# A nanobody against an archaeal DUF424 protein

A phenylalanine on a strand near the C-terminus marks this site on an archaeal DUF424 family protein. The binder is a nanobody, numbered sequentially along its chain, as is the target.

Target sequence: MYVKIHPSGEKEVVAICDEVLIGKKLTQGELELNISESFYKGDKKSVEEVKEIMLASKNLNLVGEETIALAINLKILDKENIIEVCGVEHAQLFSN

Starting nanobody: EVQLVESGGGLVQAGGSLRLSCVASGIIISKVVMAWYRQPPGNERDWVATIHRDKIDYADSVKGRFTVSRDNAKNTLYLQMNSLEPEDTATYYCWDQFSQIWGQGTLVTVSS

Predicted starting complex, target first:
Amino acid sequence: MYVKIHPSGEKEVVAICDEVLIGKKLTQGELELNISESFYKGDKKSVEEVKEIMLASKNLNLVGEETIALAINLKILDKENIIEVCGVEHAQLFSN
Amino acid sequence: EVQLVESGGGLVQAGGSLRLSCVASGIIISKVVMAWYRQPPGNERDWVATIHRDKIDYADSVKGRFTVSRDNAKNTLYLQMNSLEPEDTATYYCWDQFSQIWGQGTLVTVSS
């Protein structure tokens, strides 16, 4: 999984994405999901590293089946918060 | 296809108030994380506030002075700015974390 940290003063956004999805631009109805390299193509991390990052992060932007399943298994993501575009799952977490 | 249009900027004296609007199309703002950023002259964009569902968070520098709200029927995000200071002078942008689209920005100038 790719992990990219976007610092923003006291609040950061951590983008986590399944590797195979990088560069895809998906449109379904009125929704457009752009899985851009600039936002999502960060460092490759192991599943264990991603688990630690998810639990420590307050603002997560998650794309892909593997990434979303991990967040559900950690019980940090409610299934009702998942948006699907062309069969690709996206979820956003904003906690604390 | 996704478009964000900010408005409501202008010149205001210190202590004054402004309300910024961000009209969105190509997304449903109530279902995504929306944010306000600002870019002071000659500086990088700084985070101002984020809204997702019923959670709103603010940068310490604006907490208590700025309020984010939205009108779902108009698909419009608002930033109410009170007790403005010269340090709040910046171009203000709305941002959609879902599509990663920025608006064009609206300039706020706070004079002493």

Every structure and binding outcome here comes from computation, not experiment. Each candidate makes a substitution in the parent sequence, meaning the best design so far, and is compared with it.

## Across the three CDRs

Q: Binder F98, in CDR3, nestles against target L33, I83 and H90. What does F98L do?

A: Predicted affinity falls, and F98 stays. The complex cannot be modelled with confidence. Leucine is hydrophobic too, but may not cover this patch as a broad ring does.

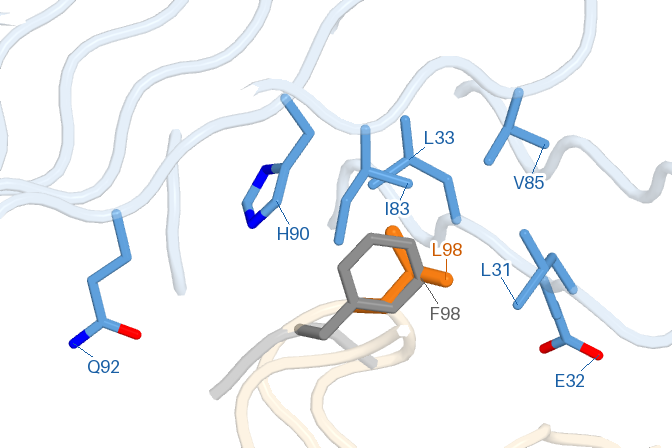
F98L near target L33, I83 and H90, with the old side chain gray, the new one orange and the target's residues blue. Dashes in these pictures mark polar contacts in a single prediction; the discussion ignores those that don't recur across predictions.

Q: Binder A59, in CDR2, only grazes target E10. How does A59V fare?

A: It is predicted to be harmless but no better, so it is not adopted. Valine rests against E10, and binder Q97 gains a hydrogen bond to target N59, without evident benefit.

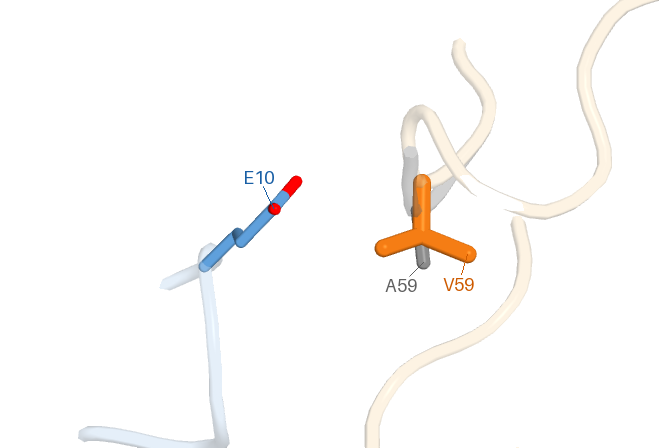
A59V beside target E10.

Q: Binder G26, in CDR1, makes glancing contact with target E30 and E32. What follows from G26I?

A: A large predicted gain makes this the new parent sequence. Isoleucine lies against E30, probably using the nonpolar stem of the glutamate, and may also stiffen the loop. Elsewhere, binder W47 meets target E10 and binder I56 and D57 engage target N96, while binder Q100 loses its hydrogen bond to target S36.

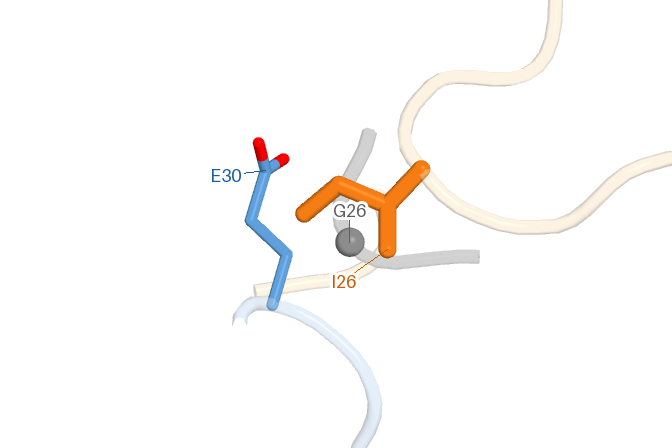
G26I beside target E30.

## The strand faces of the target

Q: Binder F98 now touches target L31 as well as L33, I83 and H90. What about F98I?

A: Predicted affinity falls sharply, and the candidate is dropped. No reliable binding geometry emerges. Like leucine, isoleucine probably lacks the shape and reach of the ring.

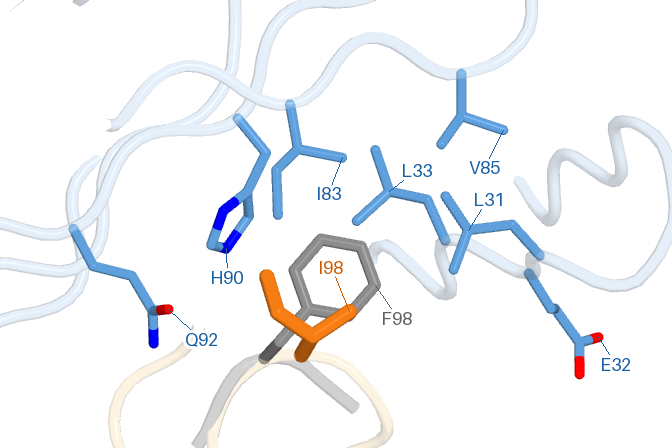
F98I, overlaid on the earlier design's pose, near target L31, L33, I83 and H90.

Q: Binder T50, in CDR2, sits against target F94. What is the effect of T50Y?

A: The result is a large predicted loss, so threonine remains. Tyrosine touches both F94 and N59 of the target, but binder W47 loses target E10 and binder F98 loses target L31. The bulky ring may push the partners out of alignment.

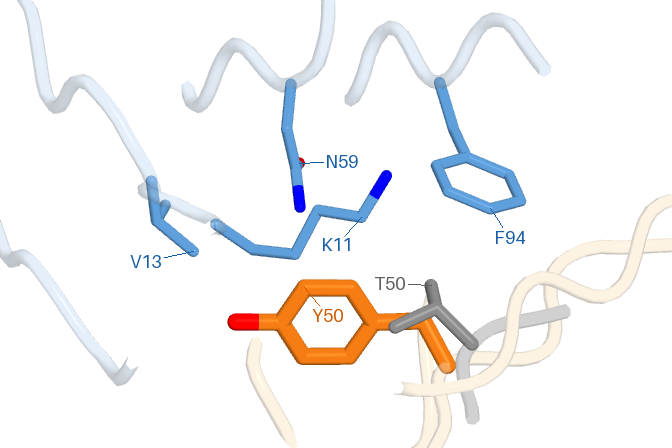
T50Y near target N59 and F94.

Q: Binder Q97, in CDR3, leans on target V13 and hydrogen-bonds to target N59, with a backbone hydrogen bond to target N61. How does Q97N compare?

A: It is predicted to be very harmful and is discarded. The binder's placement becomes uncertain. Asparagine keeps the amide but is one carbon shorter, perhaps too short to span V13 and N59.

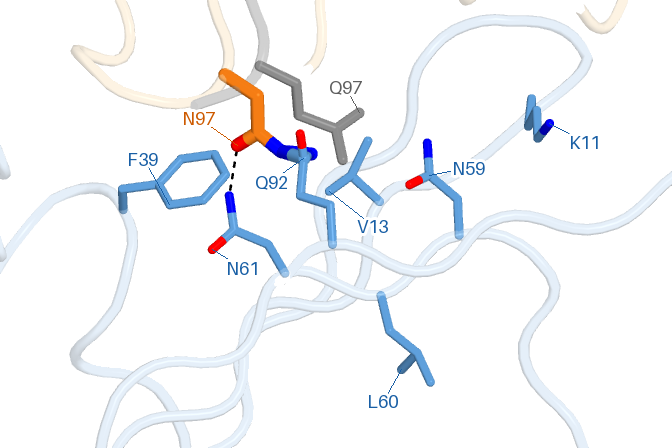
Q97N near target V13, N59 and N61.

Q: Binder F98 covers target L31, L33, I83 and H90. What happens with F98S?

A: Predicted affinity falls steeply, leaving the parent sequence unchanged. There is no trustworthy model of the complex, but a small polar side chain would presumably leave this largely hydrophobic patch uncovered.

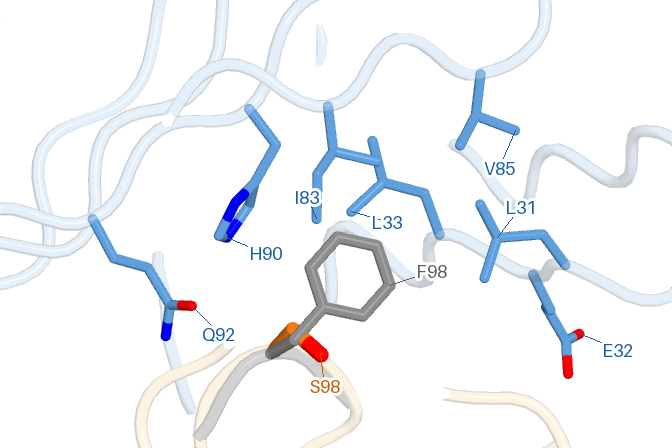
F98S, overlaid on the earlier design's pose, near target L31, L33, I83 and H90.

Q: Binder H52, in CDR2, rests against target F94. What does H52Y bring?

A: Predicted affinity rises, and Y52 joins I26 in the parent sequence. The partner is still F94, so no new contact explains the gain. The larger, less polar ring may simply fit against it better.

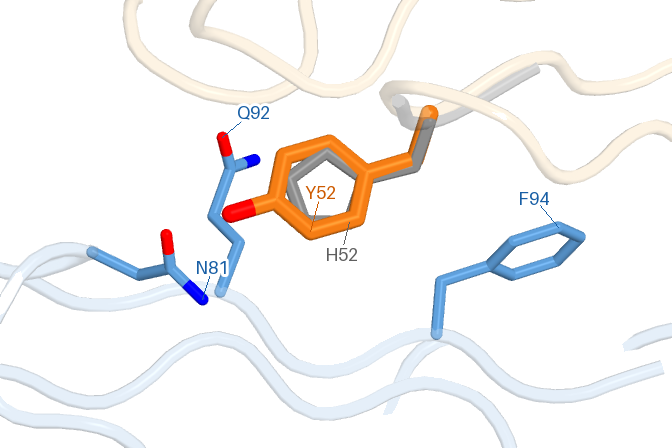
H52Y near target Q92 and F94.

Q: Binder V33, in CDR1, contacts target Q92 and hydrogen-bonds to it through the backbone. How does V33E turn out?

A: A large predicted loss rules it out. The modelled docking is unreliable, but glutamate probably brings extra length and an unpaired charge into a close-fitting spot.

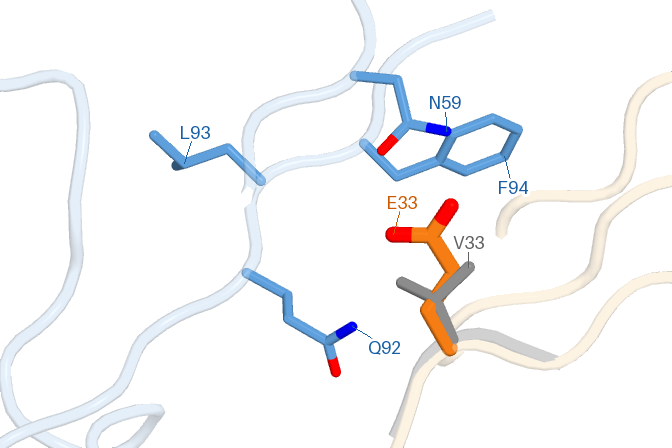
V33E, overlaid on the earlier design's pose, near target Q92 and F94.

## The CDR3 loop

Q: Binder S99 has no consistent partner on the target. What does S99N change?

A: It is predicted to be helpful, and the parent sequence now carries I26, Y52 and N99. Asparagine hydrogen-bonds to the backbone of target E32 and N34, probably because its amide can both donate and accept at a distance serine cannot reach. Binder Y52 and K55 also gain hydrogen bonds to the backbone of target Q92 and F94, respectively.

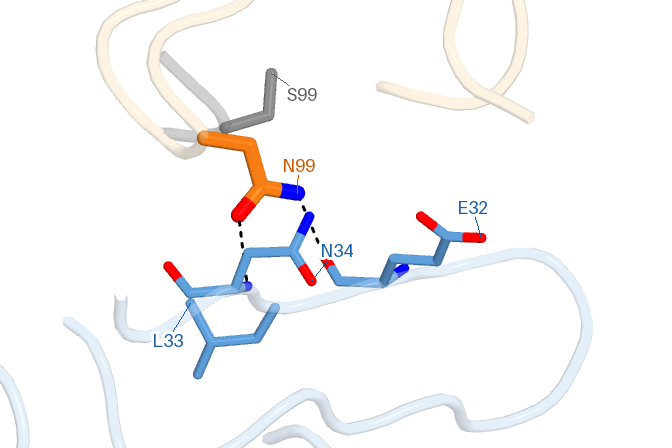
S99N beside target E32, L33 and N34.

Q: Binder Q97 still engages target V13, N59 and N61. What does Q97N do in this parent sequence?

A: Predicted affinity falls, and glutamine is retained. Asparagine keeps the backbone hydrogen bond to N61 but loses V13 and N59, which supports the idea that reach matters. Binder D60 also lets go of target E10.

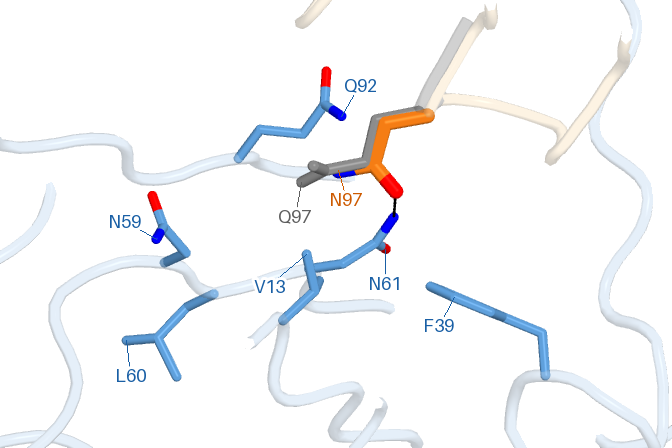
Q97N near target V13, N59 and N61.

Q: Binder F98 lies against target L33, I83 and H90. What comes of F98Y?

A: This is a predicted loss, and it is not kept. Tyrosine touches the same residues, so the local contacts do not explain the result. Its hydroxyl may be costly to bury here.

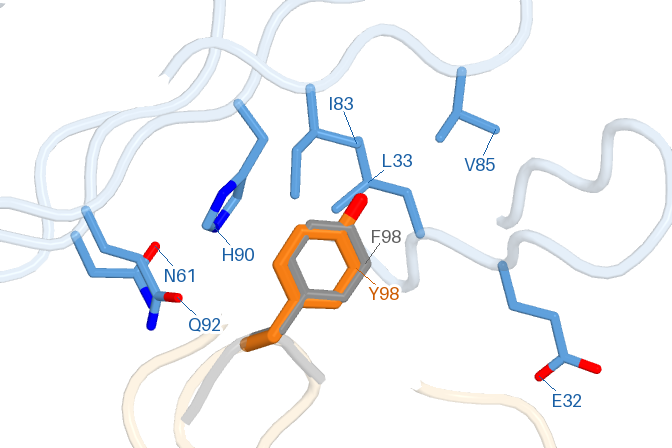
F98Y near target L33, I83 and H90.

Q: Binder Q97 meets target V13 and hydrogen-bonds to target N59 and N61. How does Q97M perform?

A: It is predicted to be strongly harmful and is set aside. No dependable complex is obtained. Methionine has the length but not the amide, and asparagine the reverse, suggesting that the position needs both.

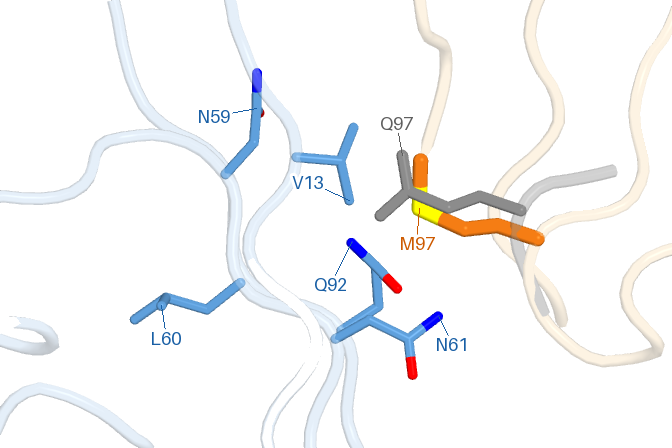
Q97M near target V13, N59 and N61.

## The rim and the strand faces

Q: Binder Y58, in CDR2, just brushes target E10. What is the outcome of Y58T?

A: Predicted affinity holds about steady, and the parent sequence stands. Threonine makes no lasting contact with the target, so the ring probably contributes little to this interface.

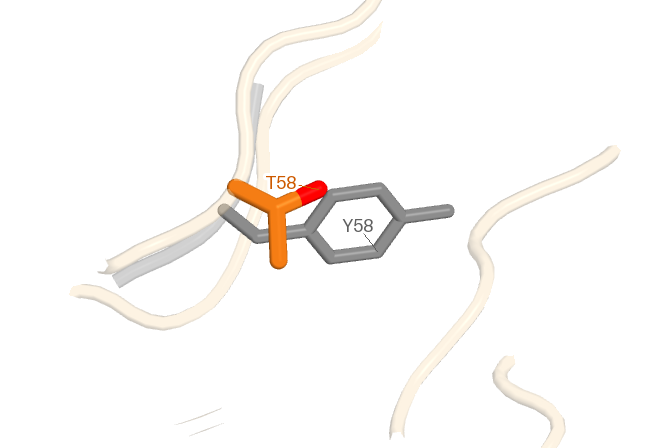
Y58T, with no target residue close enough to be drawn.

Q: Binder Y52 contacts target Q92 and F94 and hydrogen-bonds to the Q92 backbone. What follows from Y52G?

A: Predicted affinity falls, so tyrosine stays. Glycine hardly reaches F94, and binder K55 loses its hydrogen bond to that residue's backbone. New contacts, from binder K55 to target S95 and binder D57 to target K11, apparently cannot replace the ring.

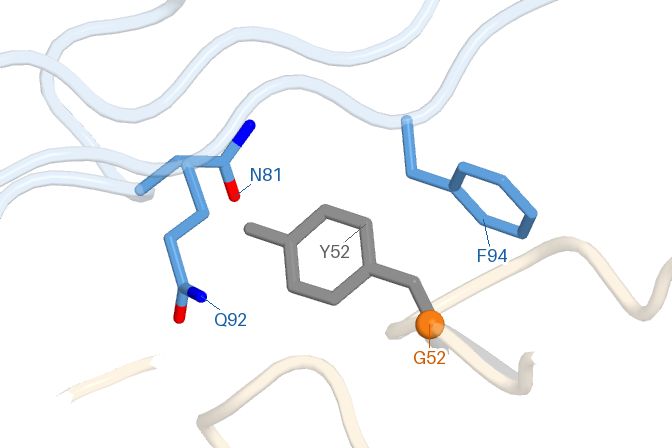
Y52G near target Q92 and F94.

Q: Binder I26 lies along target E30. How does I26N compare?

A: It is predicted to be harmful and is not carried forward. Asparagine only skims E30, and binder D60 loses its hold on target E10. Together with the glycine result, this suggests that nonpolar bulk is what counts at position 26.

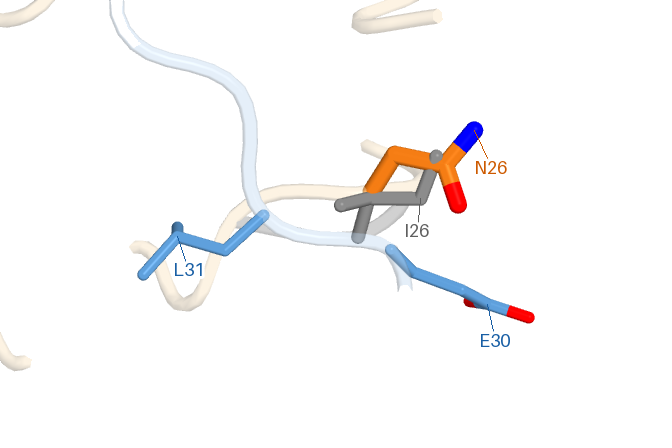
I26N near target E30 and L31.

Q: Binder R53, in CDR2, hydrogen-bonds to target N81. What does R53H do?

A: The prediction is essentially unchanged, and arginine remains. Histidine keeps the hydrogen bond and also rests against N81, while binder W95 loses contact with target F39. A hydrogen-bonding group seems sufficient here, without arginine's full charge.

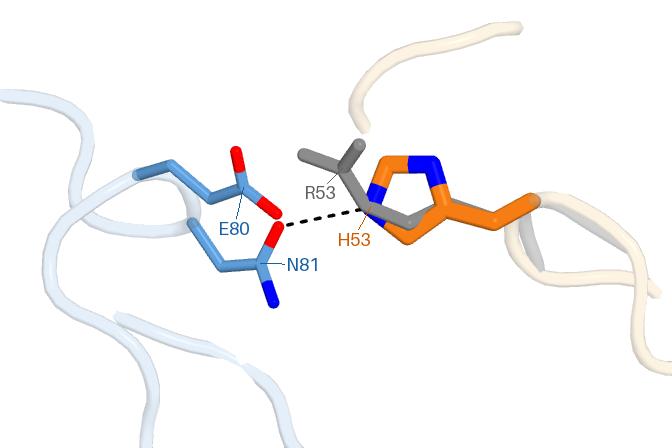
R53H near target E80 and N81.

Q: Binder F98 sits against target L33, I83 and H90. How does F98S fare with N99 beside it?

A: The predicted loss is again large, and F98 is kept. Serine hydrogen-bonds to H90 but gives up L33 and I83, while binder I26 loses target E30. That polar contact appears a poor exchange for hydrophobic cover.

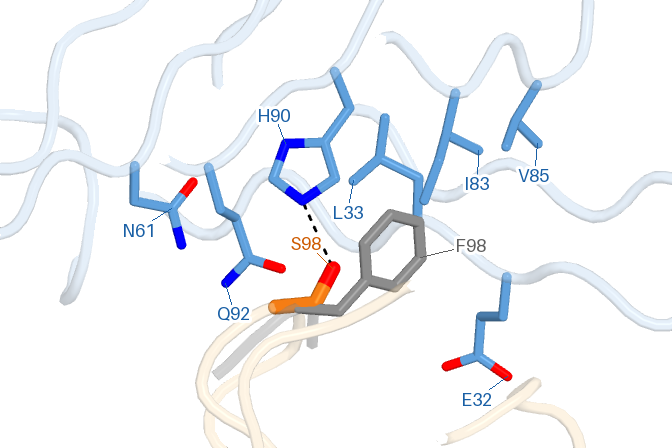
F98S near target L33, I83 and H90.

## The whole interface

The best design is G26I+H52Y+S99N. Its predicted affinity is far above that of the starting nanobody, and its interface is modelled with confidence.

Final nanobody: EVQLVESGGGLVQAGGSLRLSCVASIIIISKVVMAWYRQPPGNERDWVATIYRDKIDYADSVKGRFTVSRDNAKNTLYLQMNSLEPEDTATYYCWDQFNQIWGQGTLVTVSS

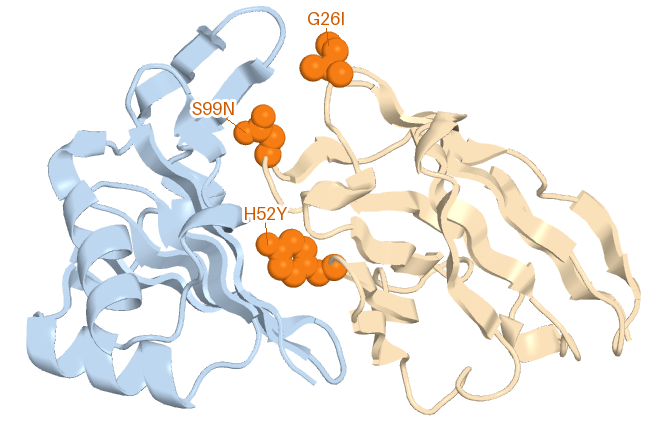
The final complex, with the target pale blue, the binder pale orange and the side chains that differ from the start as orange spheres.

The predictions favor phenylalanine at binder position 98, over target L33, I83 and H90, and glutamine at 97, long and polar enough to join target V13 and N59. Around target Q92 and F94, they favor tyrosine at binder position 52, with compact threonine at 50 and valine at 33. Along the target's E30 to N34 stretch, they favor nonpolar bulk at binder position 26 and an amide at 99 that can hydrogen-bond to the backbone.

Binder positions 53, 58 and 59 tolerate the substitutions tried, without predicted gain. The changes to avoid are aliphatic or hydroxyl-bearing replacements at 98, a shorter or nonpolar side chain at 97, a bulky ring at 50, an acid at 33, and removal of the ring at 52 or the hydrophobic side chain at 26.